Shaping a minibinder for a Geminocystaceae phosphoribosyltransferase

The starting design is an 81-residue helical minibinder whose second helix lies across a loop-rich face of the target, a phosphoribosyltransferase from Geminocystaceae. Its third helix and the intervening loop also reach the target.

Target: MEKNQEKQLVCGWEEFWGCCETVAQAMINNHQSYTQAIAIVRGGYYLGDYLSRRFQIPLGVIATKSYSESNHQQEELIIGELSWVQKPYGKILLVDDLVDTGITLKAIKNKLIQEYEVEVDTAVIWQKSHAQFQPDYYHSVTPSDCWIIQPFEI

Starting design: GIDELEKKLNEALSKLRVPIYRTKANKLLKAVEDYKEGLVSKERVKNVAEEILELVKDRKSEDAKAIKERAEEILDYLKKN

Structure prediction before any mutation:
Amino acid sequence: MEKNQEKQLVCGWEEFWGCCETVAQAMINNHQSYTQAIAIVRGGYYLGDYLSRRFQIPLGVIATKSYSESNHQQEELIIGELSWVQKPYGKILLVDDLVDTGITLKAIKNKLIQEYEVEVDTAVIWQKSHAQFQPDYYHSVTPSDCWIIQPFEI
Amino acid sequence: GIDELEKKLNEALSKLRVPIYRTKANKLLKAVEDYKEGLVSKERVKNVAEEILELVKDRKSEDAKAIKERAEEILDYLKKN
Repeated sequence: MEKNQEKQLVCGWEEFWGCCETVAQAMINNHQSYTQAIAIVRGGYYLGDYLSRRFQIPLGVIATKSYSESNHQQEELIIGELSWVQKPYGKILLVDDLVDTGITLKAIKNKLIQEYEVEVDTAVIWQKSHAQFQPDYYHSVTPSDCWIIQPFEI
Repeated sequence: GIDELEKKLNEALSKLRVPIYRTKANKLLKAVEDYKEGLVSKERVKNVAEEILELVKDRKSEDAKAIKERAEEILDYLKKN
């Protein structure tokens, strides 16, 4: 049986910024406002910066490192310190570029809620059809076997 | 059918005032759309609907009741289909 290994979505900068605006418009059309965007870096930086500028809100960043050692029962996740110039309060927009399983996004959302007692909406550009945690806002769902090539990965 | 429930959810969304209820209703609406397009399973729609029920379990406002009813209707549909 032939593998579907050439299934790719190549996203250039113009398309990427269009996806970002689509996500922003969904929030605008749904009458949402946020006090701060927090980007999960590196992947979430560009969407986070876009939304930060689009809504004129501060941008914080948080880095993660995950261990995916073929342990089917668990995934090890290291969450770095949140870097901010405005202490999180009110309603936070947590962003990443893509959700595969959603484990990272969910863990960081819960950490923010617990640590700062904030409300958190989540946004990404793409989520895989197999994702177990669904972001609040996203541009599109991609098949599990689709490889997304982003403009900053060239 | 699911098309009618999607329409009712969209109508309810247009009247919701509470920001987080609007977020979750929009999330459910998009999940239903993705499900109808074959992009996600009914379990994904179920999970979003259940998230709404948990959110509003102790709330009695008109907005909370409206979104609760829409989520319950969708869950009932998924059980039968």

Binder P19, R22 and T23 meet target N30 to Q32, binder K24 and K27 pair with target D136, and binder K30 and D34 rest on target Y138. All structures and binding verdicts here are computed, with no experiment behind them. Each round mutates the reference, the best design so far, and only improvements carry forward.

1. Q: Binder R44, in the third helix, hydrogen-bonds to target Q127 and the S129 backbone. Can R44E be regarded as beneficial? A: No, it is predicted to be highly detrimental. No reliable pose emerges, and negative charge may suit this spot poorly.

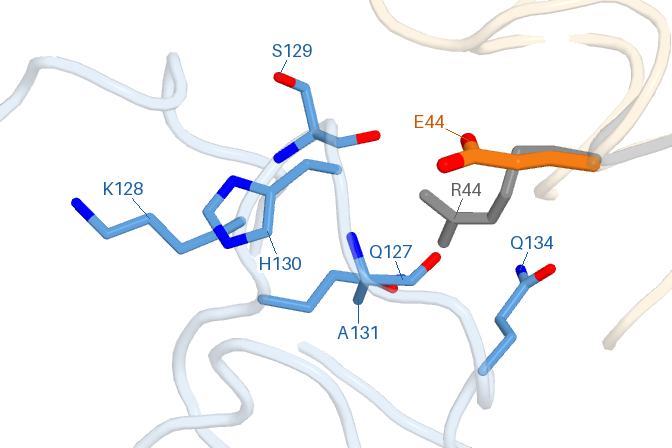
R44E overlaid on the reference pose near target Q127 and S129, with the old side chain gray, the new one orange and target residues blue. The close-ups each come from a single predicted structure, whose polar contacts are dashed; the discussion ignores those that don't recur across predictions.

2. Q: Binder L13, in the first helix, grazes target N30. Is the L13Y variant predicted to bind more strongly? A: No, it appears to bind far more weakly. Its placement is uncertain, and so faint an original contact does not explain why.

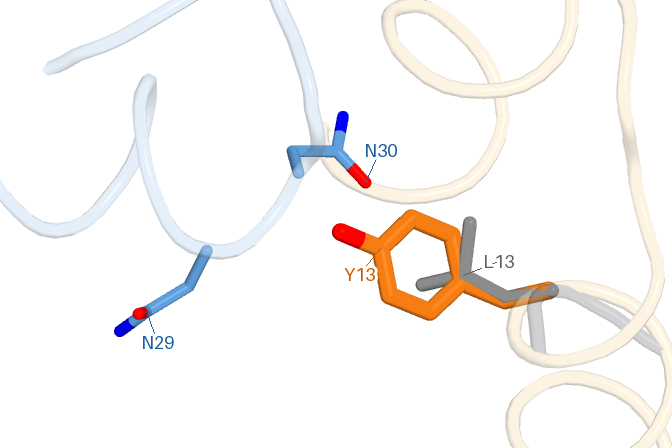
L13Y overlaid on the reference pose near target N29 and N30.

3. Q: Binder K30 touches target Y138 and H139, A31 brushes Y138, and R44 bonds to Q127 and S129. I only have budget for improvements; does K30M with A31Y and R44K qualify? A: It doesn't; predicted binding drops sharply, with no dependable pose. Methionine cannot make lysine's hydrogen bond, but any of the mutations could be responsible.

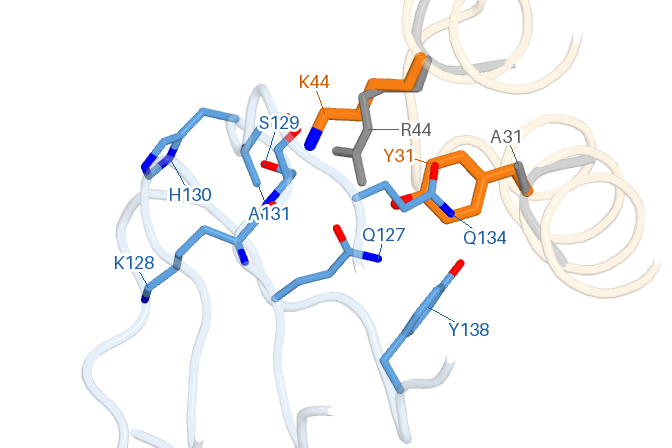
R44K and A31Y overlaid on the reference pose near target Q127, S129 and Y138.

4. Q: Binder T23, in the second helix, hydrogen-bonds to target Q32, D121 and Y137 and lies against D136. Is T23E expected to enhance or reduce affinity? A: It is expected to reduce it greatly. The complex cannot be modelled with confidence, plausibly because a longer, acidic side chain fits badly between aspartates.

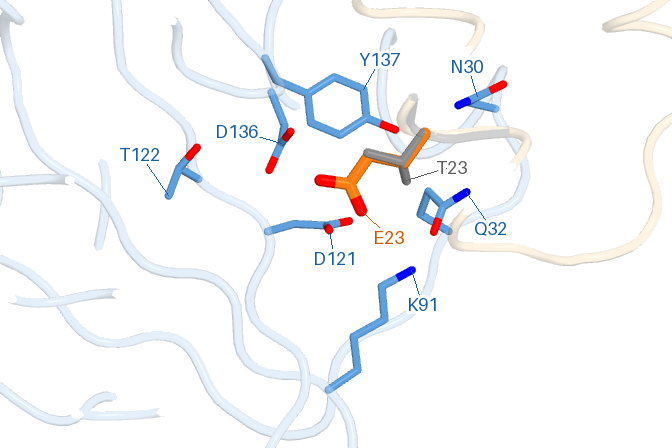
T23E overlaid on the reference pose near target Q32, D121, D136 and Y137.

5. Q: Binder K24 forms a salt bridge with target D136 near the like-charged K109, while R44 bonds to Q127 and S129. Can K24R with R44M be considered beneficial? A: Yes, the pair is predicted to help and enters the reference. R24 bridges target D121 as well as D136, and M44 nestles against target A131, Q132 and Q134. Broader charge pairing and nonpolar packing may both contribute, though neither is tested alone.

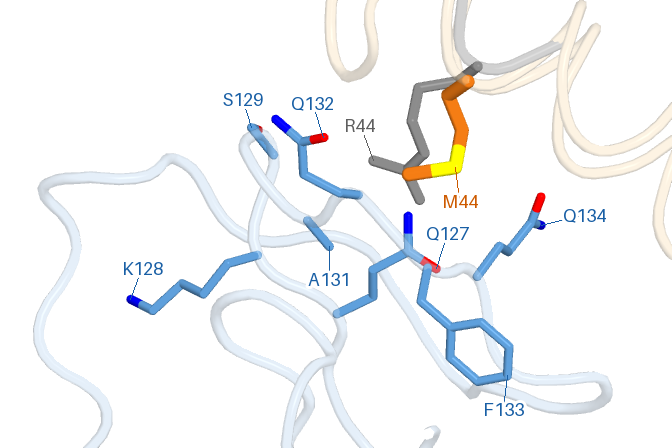
R44M beside target A131, Q132, F133 and Q134.

6. Q: Binder K30 leans on target Y138 and bonds to the H139 backbone. Is the K30R variant predicted to bind more strongly? A: Yes, it appears to, and it becomes the reference. R30 keeps the packing and bonds to the backbone of Y138. Arginine's flat, donor-rich tip probably suits an aromatic ring beside exposed backbone.

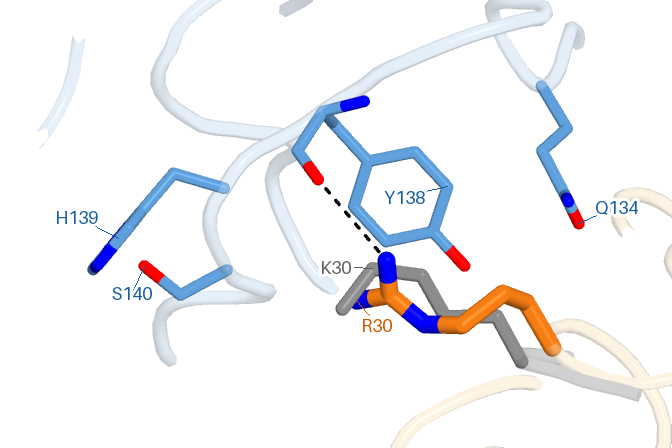
K30R beside target Y138 and H139.

7. Q: Binder V48, in the third helix, sits against target Q134. If I can only afford improvements, does V48Q qualify? A: It doesn't; predicted binding falls steeply. Q48 adds a hydrogen bond to Q134, but binder P19, N26 and M44 lose contacts with target Q32, N30 and A131, respectively. The longer side chain may nudge the binder out of register.

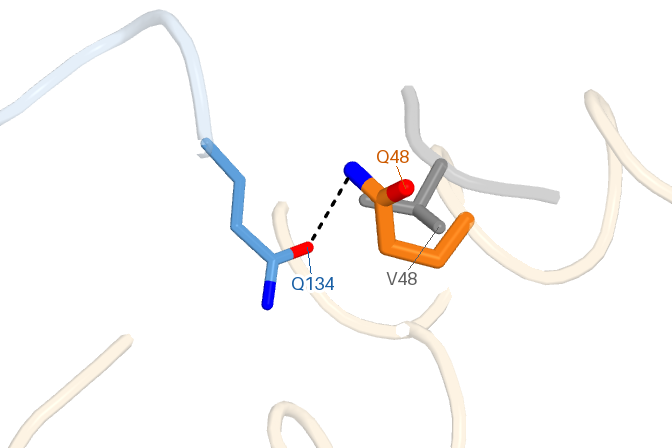
V48Q beside target Q134.

8. Q: Binder R30 and D34 both hydrogen-bond to target Y138, and D34 touches V141. Is R30S with D34Y expected to enhance or reduce affinity? A: A large reduction is expected, and no trustworthy pose results. Serine may lack the reach, or tyrosine may crowd the site.

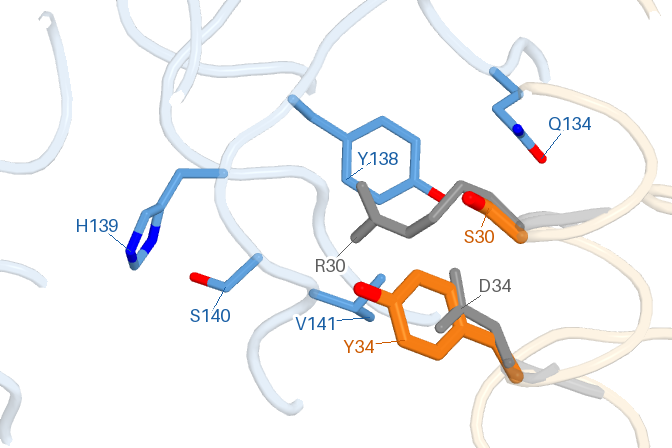
R30S and D34Y overlaid on the reference pose near target Y138 and V141.

9. Q: Binder P19 rests on target H31 and Q32, and T23 bonds to Q32 and Y137. Can P19S with T23G be regarded as beneficial? A: No, the pair is predicted to be detrimental. S19 bonds to Q32, but G23 only skims target N30, and binder R22 loses contacts along target N29 to H31. Losing threonine's hydroxyl and proline's rigidity may loosen this end of the helix.

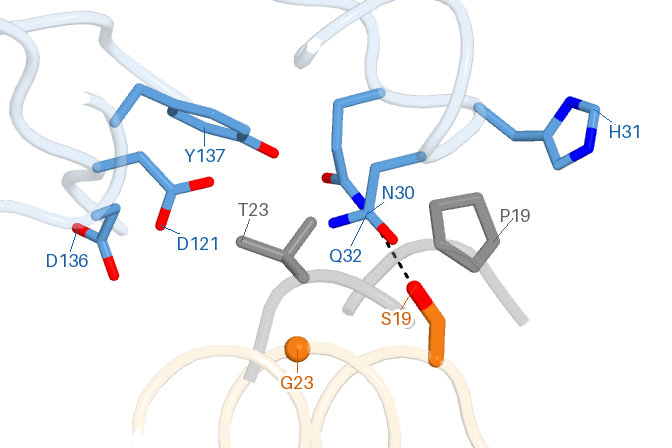
T23G and P19S beside target H31, Q32 and Y137.

10. Q: Binder R17 grazes target H31, M44 lines A131 to Q134, and E51 lies near the like-charged D136. Is the R17K, M44F, E51P variant predicted to bind more strongly? A: No, it appears far weaker. F44 shifts to target Q127 and Q134, K17 and P51 make no lasting contact, and binder P19 loses its packing. Proline may disrupt the third helix, or the rigid ring may fit less well than methionine.

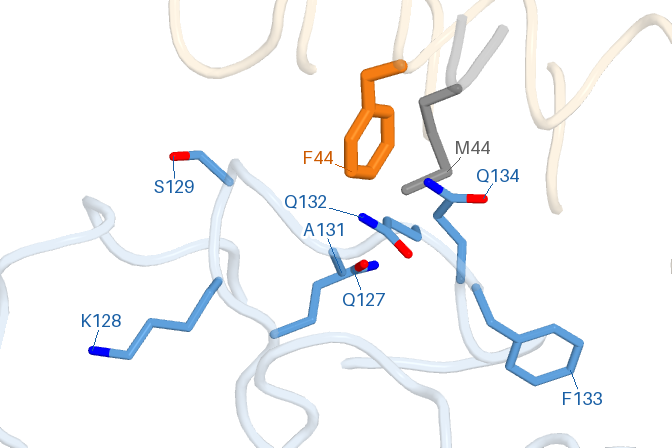
M44F beside target Q127 and A131 to Q134.

11. Q: Binder T23 bonds to target Q32 and Y137, while D34 meets Y138 and V141. With funds only for improvements, does T23L with D34M qualify? A: It doesn't; predicted binding plunges and the pose is unresolved. Both mutations replace hydrogen-bonding groups with greasy ones, a likely shared cost.

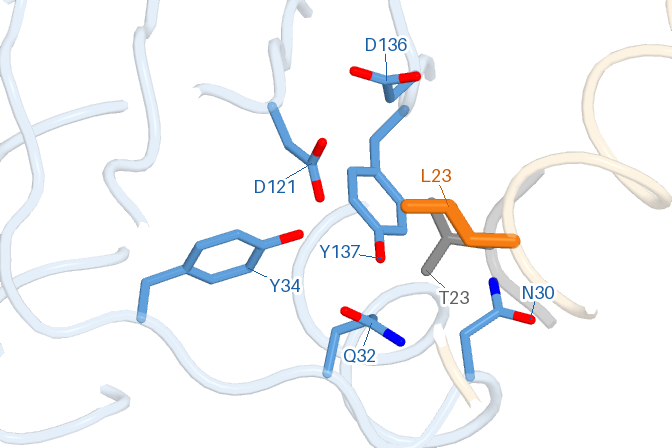
T23L beside target Q32, D121 and Y137.

12. Q: Binder P19 touches target H31 and Q32, R24 bridges D121 and D136, and R30 holds Y138. Is P19S with R24K and R30K expected to enhance or reduce affinity? A: It is expected to reduce it. S19 keeps the packing, but K24 pairs only with D136, and K30's bond returns to target H139. Undoing round 6 probably explains part of the decline.

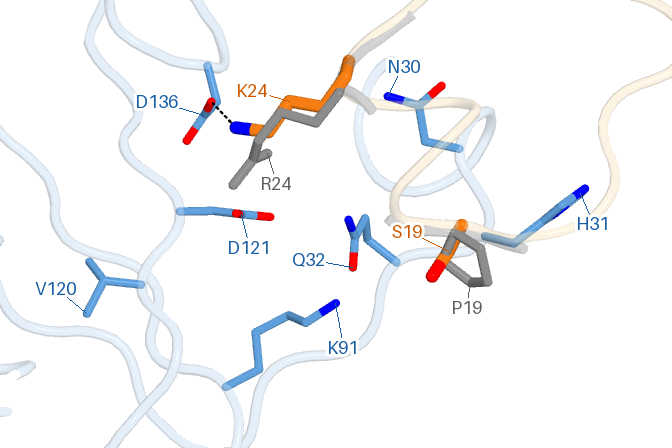
P19S and R24K beside target H31, Q32, D121 and D136.

13. Q: Binder V40, in the loop before the third helix, packs against target V141. Can V40M be considered beneficial? A: No, it is predicted to be harmful. M40 only brushes target Q127, Y138 and V141, and binder K27 loses a backbone bond with target Q134. Compact valine seems the snugger fit.

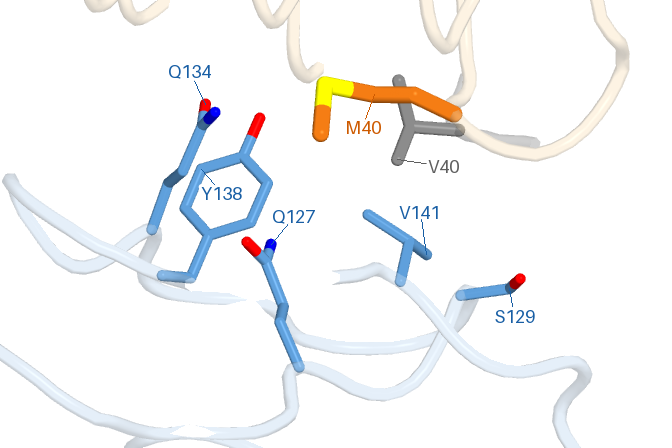
V40M beside target Q127, Y138 and V141.

14. Q: Binder K27, midway along the second helix, bonds to target Q134 and forms a salt bridge with D136. Is the K27Y variant predicted to bind more strongly? A: No, it appears much weaker, with no credible pose. Tyrosine cannot supply the salt bridge and may be too bulky here.

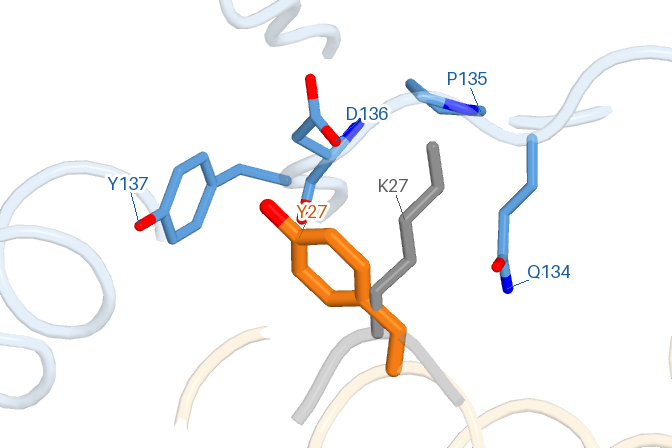
K27Y beside target Q134 and D136.

15. Q: Binder P19 sits on target H31 and Q32, while L39 meets V141 and makes a backbone bond with S129. My budget covers only improvements; does P19D with L39K qualify? A: It doesn't; predicted binding goes down. K39 preserves leucine's contacts, but D19 makes only glancing ones and binder R22 loses contacts along target N29 to H31. That suggests position 19 is the costlier change.

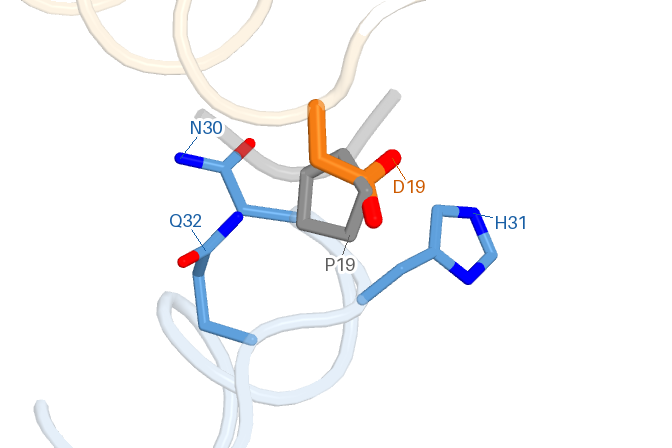
P19D beside target N30, H31 and Q32.

16. Q: Binder L13 and V18 make no lasting target contact, and D34 meets target Y138 and V141. Is L13Y with V18E and D34H expected to enhance or reduce affinity? A: It is expected to enhance it, and all three join the reference. Y13 bonds to target N30, E18 stays clear, and H34 keeps the Y138 bond while adding packing against that tyrosine. Histidine's polar ring may suit this spot, but credit cannot be assigned. L13Y fared badly in round 2, so its effect seems to depend on context.

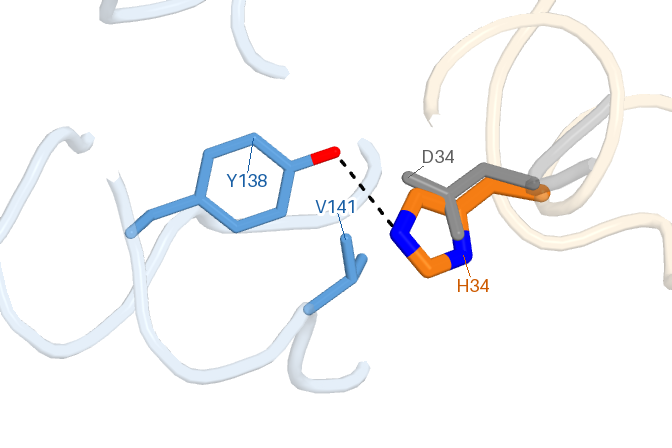
D34H beside target Y138 and V141.

17. Q: Binder R30 rests on target Y138 and bonds to the backbone there and at H139, while L39 makes a backbone bond with S129. Can R30V with L39T be regarded as beneficial? A: No, the pair is predicted to be strongly detrimental. V30 keeps the packing without the bonds, T39 merely grazes S129 and V141, and binder M44 loses target F133. The missing hydrogen bonds probably matter.

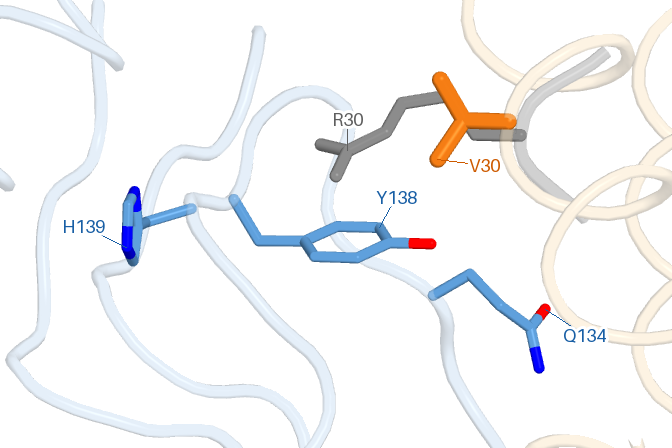
R30V beside target Y138 and H139.

The best design comes from round 16 and carries L13Y, V18E, K24R, K30R, D34H and R44M. It has a confidently modelled interface and is predicted to bind far better than the start.

Final design: GIDELEKKLNEAYSKLREPIYRTRANKLLRAVEHYKEGLVSKEMVKNVAEEILELVKDRKSEDAKAIKERAEEILDYLKKN

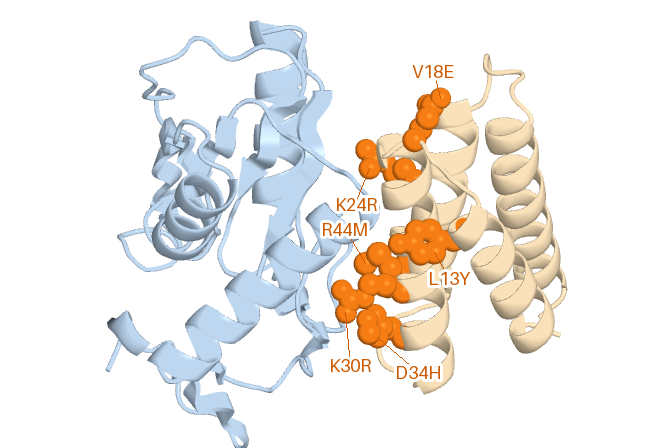
The final complex, with the target pale blue, the binder pale orange and mutated side chains as orange spheres.

The predictions favor a binder whose second helix carries the interface: proline at 19 against target H31 and Q32, a small hydroxyl side chain at 23 for Q32 and Y137, and positive charges at 24 and 27 for D121 and D136. Target Y138 is best met by arginine at binder position 30 and a hydrogen-bonding side chain, such as histidine, at 34. Nearby, the models prefer valines at 40 and 48 against target V141 and Q134, and methionine at 44 along A131 to Q134. They disfavor glutamate at 23 or 44, tyrosine at 27 and longer side chains at 40 or 48, as well as combinations that strip the hydrogen-bonding groups from 23 or 30.